The target was a phage ABA sandwich domain-containing protein from Paenibacillaceae.

Target sequence, possibly a single domain: MYLGEKDAKKLISLGFKRTYYVDEIAPFDIYKLNDDEWCVGGRIIPDEILLSPEEVYKNGLWLPNIYDLMLWLERNEFKYILSHNYEGLLYRIEVFDEDKNILVKAKGGTVENVLFKAISKLLEMKI

Starting nanobody, numbered sequentially along the chain: QVQLVESGGGLVQPRGSLRLSCAASGFVDAIARTSWYRQAPGKEREMVSTIERVIGRTNYSDSVKGRFTISRDNAKNTVYLHMNSLKPEDTAVYYCNAKVGRRSPWGQGTQVTVSS

Folding the sequences together gives this model.
Amino acid sequence: MYLGEKDAKKLISLGFKRTYYVDEIAPFDIYKLNDDEWCVGGRIIPDEILLSPEEVYKNGLWLPNIYDLMLWLERNEFKYILSHNYEGLLYRIEVFDEDKNILVKAKGGTVENVLFKAISKLLEMKI
Amino acid sequence: QVQLVESGGGLVQPRGSLRLSCAASGFVDAIARTSWYRQAPGKEREMVSTIERVIGRTNYSDSVKGRFTISRDNAKNTVYLHMNSLKPEDTAVYYCNAKVGRRSPWGQGTQVTVSS
Repeated sequence: MYLGEKDAKKLISLGFKRTYYVDEIAPFDIYKLNDDEWCVGGRIIPDEILLSPEEVYKNGLWLPNIYDLMLWLERNEFKYILSHNYEGLLYRIEVFDEDKNILVKAKGGTVENVLFKAISKLLEMKI
Repeated sequence: QVQLVESGGGLVQPRGSLRLSCAASGFVDAIARTSWYRQAPGKEREMVSTIERVIGRTNYSDSVKGRFTISRDNAKNTVYLHMNSLKPEDTAVYYCNAKVGRRSPWGQGTQVTVSS
């Protein structure tokens, strides 16, 4: 699953950026452009003359998936515990600093929602 | 690829001040933290200070606490080391290091000499 447009816009406005694929084209990313969602990198869709992969990268809104969000935490050296509560059907995340203190917590109904909330809080902390 | 270039070294009097700069270029969004190290002649390279990119948390070695301050300017992709109350024992080549995934690129270093 990937973030919806509203949440993706918020993360990007806070400074969320890709921290992997340093020397690669970003394969299989989902972008929103012109009310459509586009998969770029692995397959040329569409390869119509109206939209090229370059136009989608330049003009589209990247929609990070759960893997992108987890990798962002890893590459920025955040440690975290993601848990699921049977009684509430709730996901919870706790993100820790190197001294094992909790930096941020979040809860929500989906994994992508709790990751989004945690990353937003981290980006807003700015010391 | 991330490249680091240090600048701002020089000759300075005891109790003087100096600001070092570490300018990063390339895929700078992949930097998790930036560190200053120093190496005096005949000694091993030692950590001086670190700053984490996202939350800005800083750390200092005991030898420089209270005298040195690390800071950053994200618009310029530059990390600074503000050195105050300099002592002859601070004389060293100062190196910038960045943590980028599994790699840790280094700059070329800048010489700081505190006259006695």

All structures and binding effects described here were predicted by computer, and none was measured in a laboratory.

Trial 1 made the replacement F27L in CDR1 of the binder, where the phenylalanine lay against target loop residues T19 and V22. Here is what F27L did in the model: it left affinity about unchanged. The leucine made no lasting contact with the target, which suggested that the ring's packing had been worth little. The starting design remained the current lead.

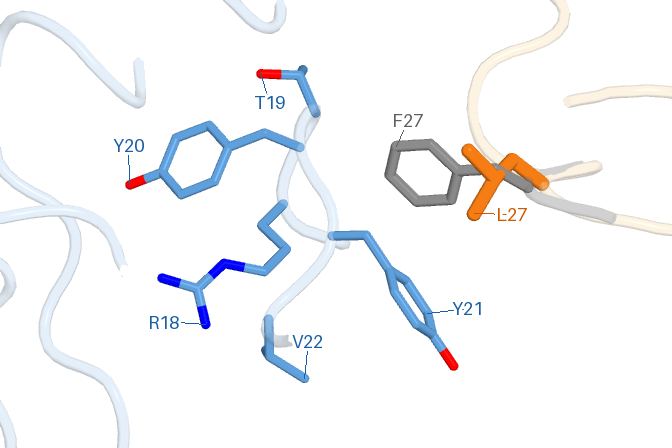
F27L beside target residues R18 to V22, with the old side chain in gray, the new one in orange and the target's residues in blue. The close-ups each come from a single predicted structure, whose polar contacts are dashed; some don't hold up in repeat predictions, and the text doesn't count them.

Trial 2 changed all three CDRs with D29P/R53P/K99H. Binder D29 had packed and formed a salt bridge with target K17, R53 had hydrogen-bonded to target N76, and K99 had rested on target E77. With these replacements present, the binder's hold was predicted to loosen greatly, and they were dropped. The variant could not be placed reliably on the target. Proline restricts the backbone and offers no charged side chain, so either proline might have done harm, but the three effects could not be separated.

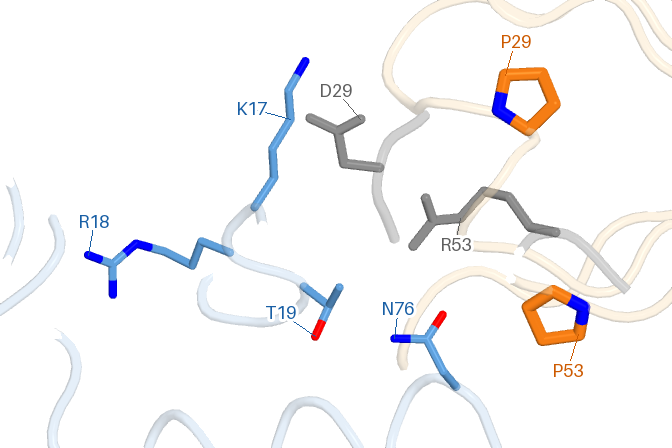
D29P and R53P, with the variant overlaid on the earlier design's pose, near target K17, R18, T19 and N76.

Trial 3 tested I55F in CDR2. The isoleucine sat in a hydrophobic patch formed by target F78, L103 and M125. In terms of predicted binding, I55F was a large step backward from the current lead. No dependable binding arrangement emerged. Since phenylalanine is also hydrophobic, the trouble was probably shape, with a broad, rigid ring fitting poorly where a compact, branched side chain had been.

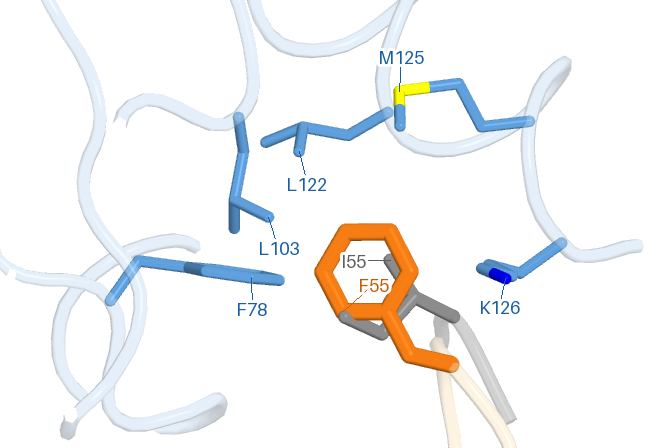
I55F among target F78, L103, L122, M125 and K126.

Trial 4 made D29Y alone, replacing the CDR1 aspartate that paired with target K17. According to the calculations, D29Y appeared to compromise binding severely. The binder's position became uncertain, so no new contacts could be assigned. Tyrosine is bulkier and lacks the negative charge that complements a lysine, and either difference could have mattered. Removing D29 might likewise have contributed to the result of trial 2.

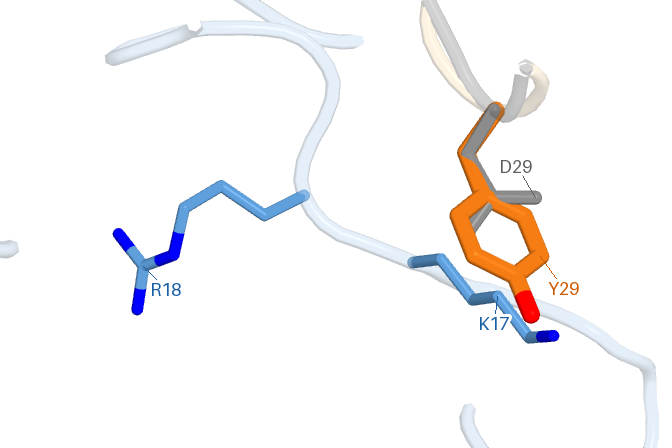
D29Y, with the variant overlaid on the earlier design's pose, beside target K17 and R18.

Trial 5 introduced G56F at a CDR2 glycine that only grazed target I127. Modelled binding after G56F deteriorated sharply, and the starting design stayed in place. The variant had no well-defined position on the target. There had been almost no contact to lose, so the glycine may have mattered for the shape of the loop, as it can adopt backbone angles that other residues resist.

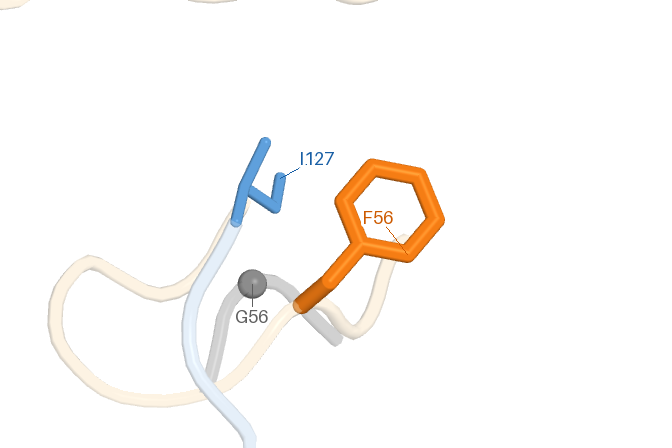
G56F next to target I127.

Trial 6 combined R53K/V54I/K99R. In CDR2, R53 had hydrogen-bonded to target N76, and V54 had nestled against target W72, N76 and F78, around the end of a helix. In CDR3, K99 had leaned on target E77. The R53K/V54I/K99R mutant looked like an improvement in predicted binding, and it became the current lead.

Binder K53 had no steady partner, but I54 kept the valine's contacts and also reached target L122 and L123, while R99 added a salt bridge to its packing against target E77. Binder F27 also shifted from target V22 to Y20 and Y21. Fuller hydrophobic packing and the new charge pair were both plausible sources of the gain, although no single replacement could be credited.

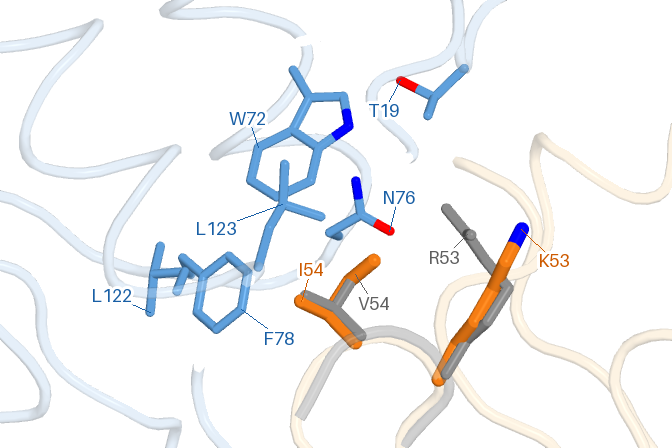
V54I and R53K with target T19, W72, N76, F78, L122 and L123.

Trial 7 applied R57N to this new lead, in which the CDR2 arginine formed a salt bridge with target D97. The computed effect of R57N was a steep fall in affinity, and it was not kept. The model offered no trustworthy structure for the complex. Target D97, E98 and D99 made up an acidic loop, and a short, neutral asparagine probably lacked both the reach and the charge to engage it.

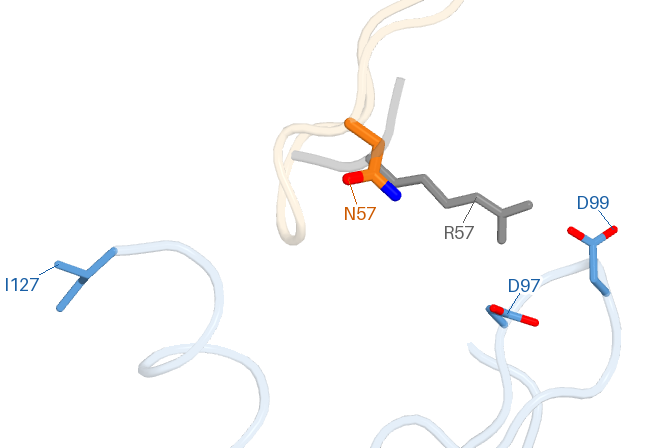
R57N near target D97, D99 and I127.

Trial 8 made E52H in CDR2. The glutamate had no stable target contact in the current lead, although in the starting design it had lain near the like charge of target E98. Provided E52H was present, the binder's hold was expected to tighten, so this replacement joined the current lead.

The histidine hydrogen-bonded to the backbone of target N76 and packed against target F78. Elsewhere, binder F27 traded target Y20 for V22, and binder I54 lost touch with target L122. The likely benefit was that an idle position now took part in the interface. Removing a negative charge near an acidic surface may also have helped.

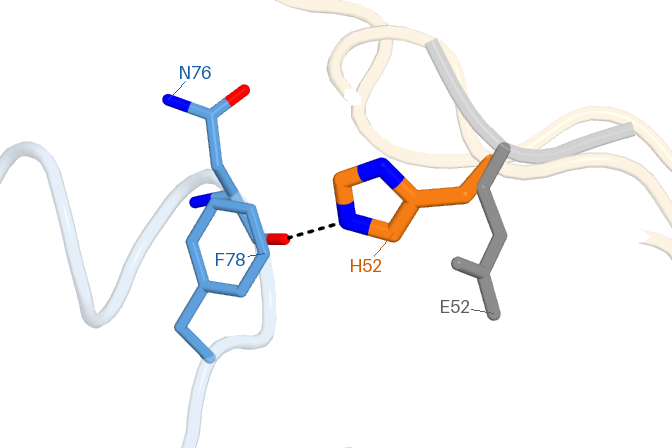
E52H beside target N76 and F78.

Trial 9 returned to CDR1 with F27Q, where the ring rested on target T19 and V22. In terms of modelled binding, F27Q was neither a gain nor a loss, and the current lead kept its phenylalanine. The glutamine merely brushed target Y21. That a polar side chain could stand in for the ring again suggested that this packing contributed little.

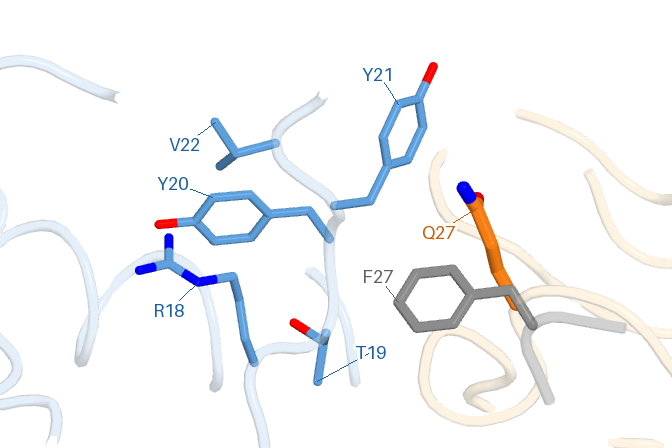
F27Q alongside target residues R18 to V22.

Trial 10 tried F27W, enlarging the same ring that touched target T19 and V22. By the predictions, F27W appeared to be neutral, and it was not adopted. The tryptophan kept contact with target V22 but not T19. The position evidently had room for a larger side chain but seemed to offer no reward for it.

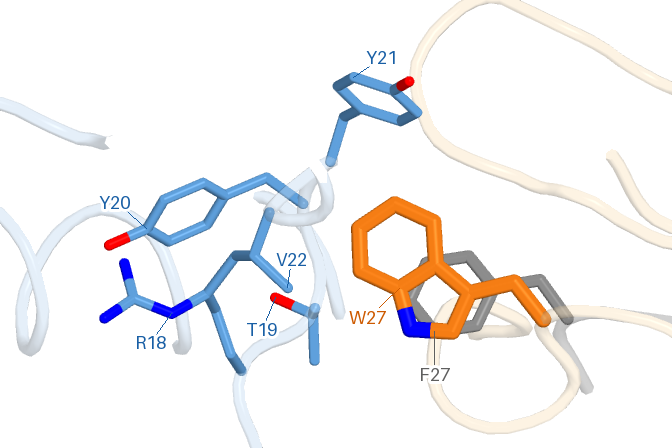
F27W alongside target residues R18 to V22.

Trial 11 combined I54V/I55R/R99S. Binder I54 had contacted target W72, N76 and F78, I55 had occupied the target's F78, L103 and M125 patch, and R99 had packed and paired with target E77. Predicted binding after these replacements deteriorated greatly, leaving the current lead as it was.

Binder V54 kept the same partners, and S99 hydrogen-bonded to target E77. Binder R55 lay along target F78, D97, L103 and I127 and formed a salt bridge with target E98. However, binder H52 lost its contacts with target N76 and F78, and binder R33 lost its bridge to target E98 while gaining packing on E77. A charge in the hydrophobic patch may have disturbed its neighbours, and the missing arginine at 99 may have added to the cost. The causes were not isolated, but gaining a salt bridge clearly did not guarantee a better prediction.

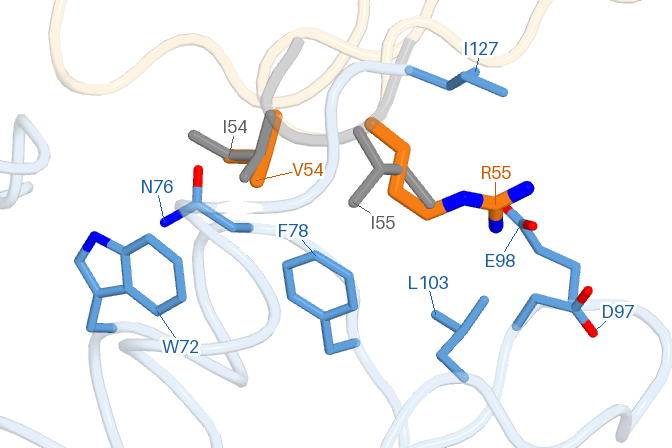
I55R and I54V among target W72, N76, F78, D97, E98, L103 and I127.

Trial 12 made F27Y/I31T/G56W. In CDR1, F27 had lain against target T19 and V22, and I31 had only skimmed target N76. In CDR2, G56 had made glancing contact with target I127. The F27Y/I31T/G56W mutant looked like a step backward in computed binding and was set aside.

All the new side chains made only faint contacts: Y27 with target R18 and Y21, T31 with target N76, and W56 with target I127. These did not explain the loss. The tolerance of position 27 and the result of G56F made G56W a reasonable suspect, though I31T was never tested alone. The loss was also milder than with G56F in the starting design, so bulk alone was an incomplete explanation.

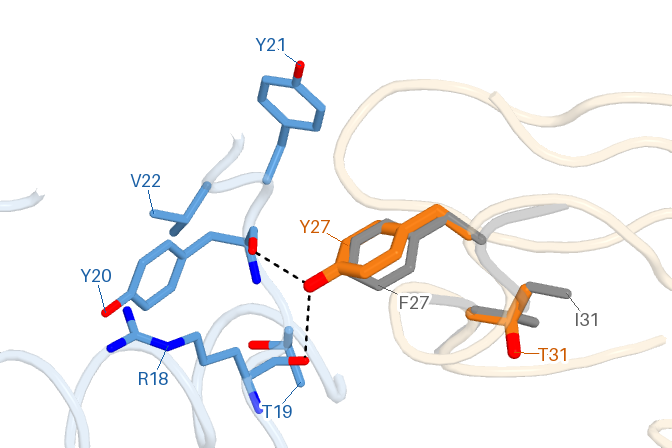
F27Y and I31T with target residues R18 to V22.

Trial 13 tested R33W, replacing a CDR1 arginine that formed salt bridges with target E77 and E98. What R33W did to predicted affinity was to keep it about the same, so the arginine stayed. The tryptophan packed against those same glutamates. Its broad ring may have compensated for the lost charge pairs, or those pairs may have been worth little, as often happens with salt bridges exposed to water.

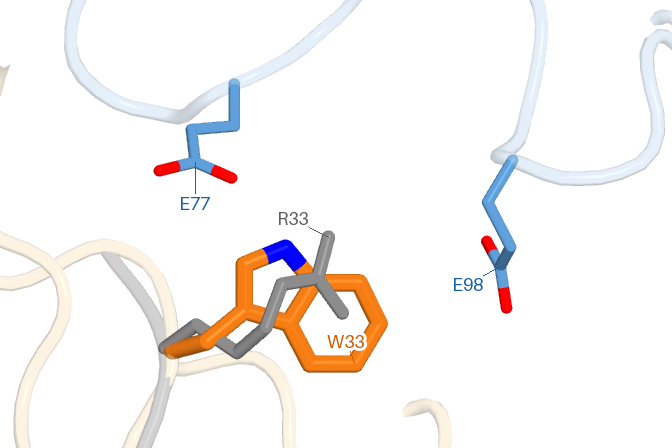
R33W beside target E77 and E98.

Trial 14 combined F27A/I55R/R57Q. Binder F27 had touched target T19 and V22, I55 had sat against target F78, L103 and M125, and R57 had paired with target D97. With these replacements in place, the modelled hold on the target loosened drastically, and none was carried forward. No reliable complex was obtained. Earlier trials pointed to positions 55 and 57 more than 27, since the variant gave up both a hydrophobic anchor and the charge facing the acidic loop, but their shares remained unknown.

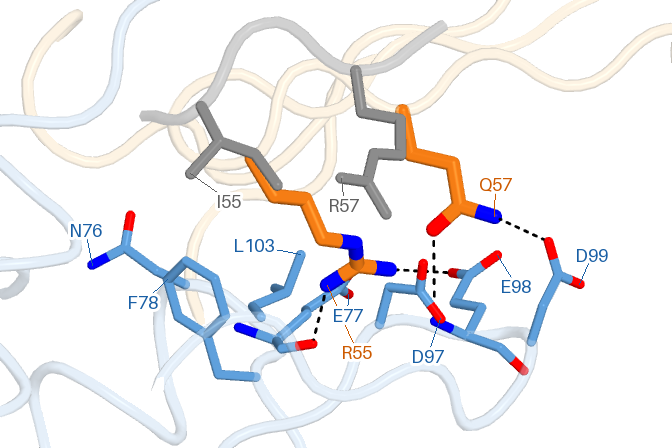
I55R and R57Q with target N76, E77, F78, D97, E98, D99 and L103.

Trial 15 made R99Y in CDR3, where the arginine both packed against target E77 and formed a salt bridge with it. For predicted binding, R99Y was a step backward from the current lead. The tyrosine preserved the packing but could not supply the charge, and binder F27 moved from target V22 to Y20. The salt bridge therefore probably mattered. The contrast with R33W was instructive: both arginines paired with target E77, yet only one gave way to an aromatic residue without a predicted cost.

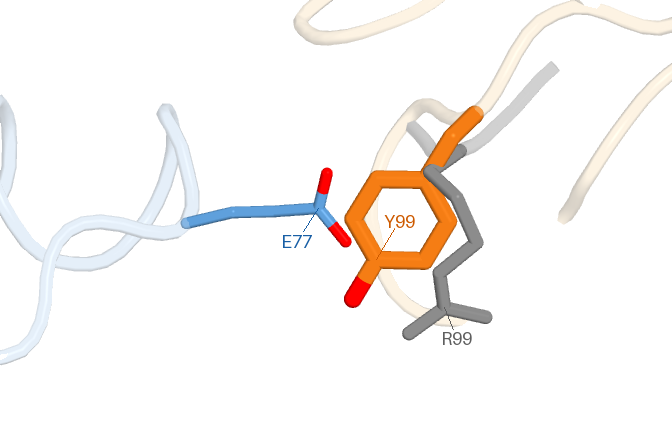
R99Y next to target E77.

Trial 16 tested R57K, exchanging the CDR2 arginine that paired with target D97 for another basic residue. According to the model, R57K appeared to boost binding, and it entered the current lead. The lysine formed salt bridges with target D97, E98 and D99, while binder F27 again swapped target V22 for Y20. Lysine's compact charged tip may have settled among the carboxylates more easily than arginine's flat guanidinium group. Together with R57N, this suggested that the position needed a positive charge and was sensitive to its placement.

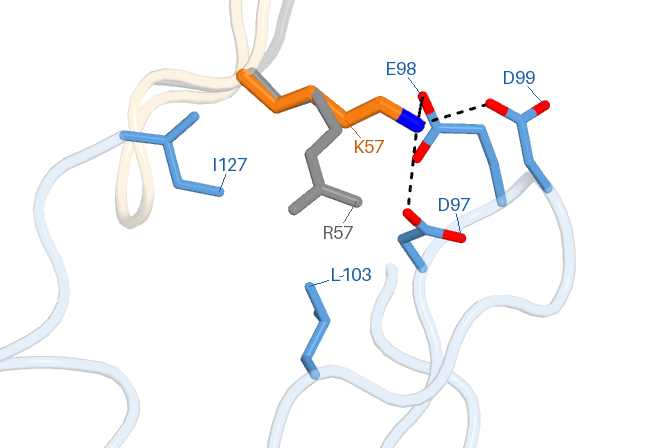
R57K with target D97, E98, D99, L103 and I127.

The best design overall carried E52H/R53K/V54I/R57K/K99R. It was predicted to bind far better than the starting nanobody, with moderate confidence in the modelled interface.

Final sequence: QVQLVESGGGLVQPRGSLRLSCAASGFVDAIARTSWYRQAPGKEREMVSTIHKIIGKTNYSDSVKGRFTISRDNAKNTVYLHMNSLKPEDTAVYYCNARVGRRSPWGQGTQVTVSS

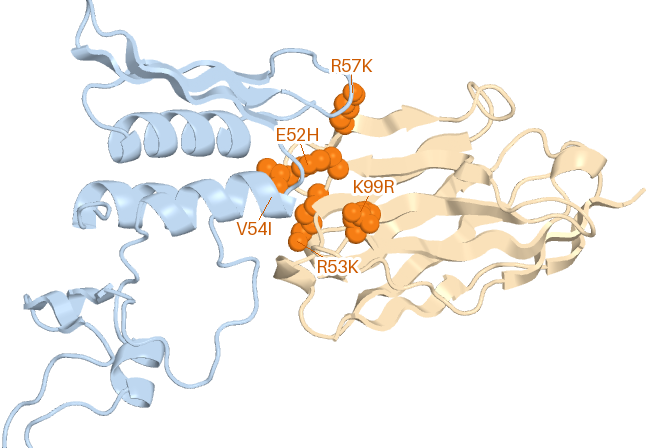
The whole final complex, with the target in pale blue, the binder in pale orange and the side chains that differ from the start as orange spheres.

The predictions favored a binder that covered the hydrophobic patch around target F78 and set positive charges against the nearby acidic residues. CDR2 carried much of this interface. The preferred side chains were a histidine at 52 to meet target F78 and the N76 backbone, a branched aliphatic residue at 54 against target W72, N76 and F78, an isoleucine at 55 against target F78, L103 and M125, and a lysine at 57 facing target D97 to D99. Binder N59 also hydrogen-bonded to target E98 in the final model, but was never varied. Outside CDR2, the predictions favored an arginine at 99 for target E77 and an aspartate at 29 for target K17. Binder position 27 tolerated varied side chains without benefit, and position 33 accepted tryptophan as well as arginine.

The changes to avoid, as far as the predictions went, were a ring at binder position 55, a bulky residue in place of G56, and loss of the charge at 29, 57 or 99. Arginine at 55 and prolines at 29 and 53 were also suspect, although they appeared only in combination with other replacements.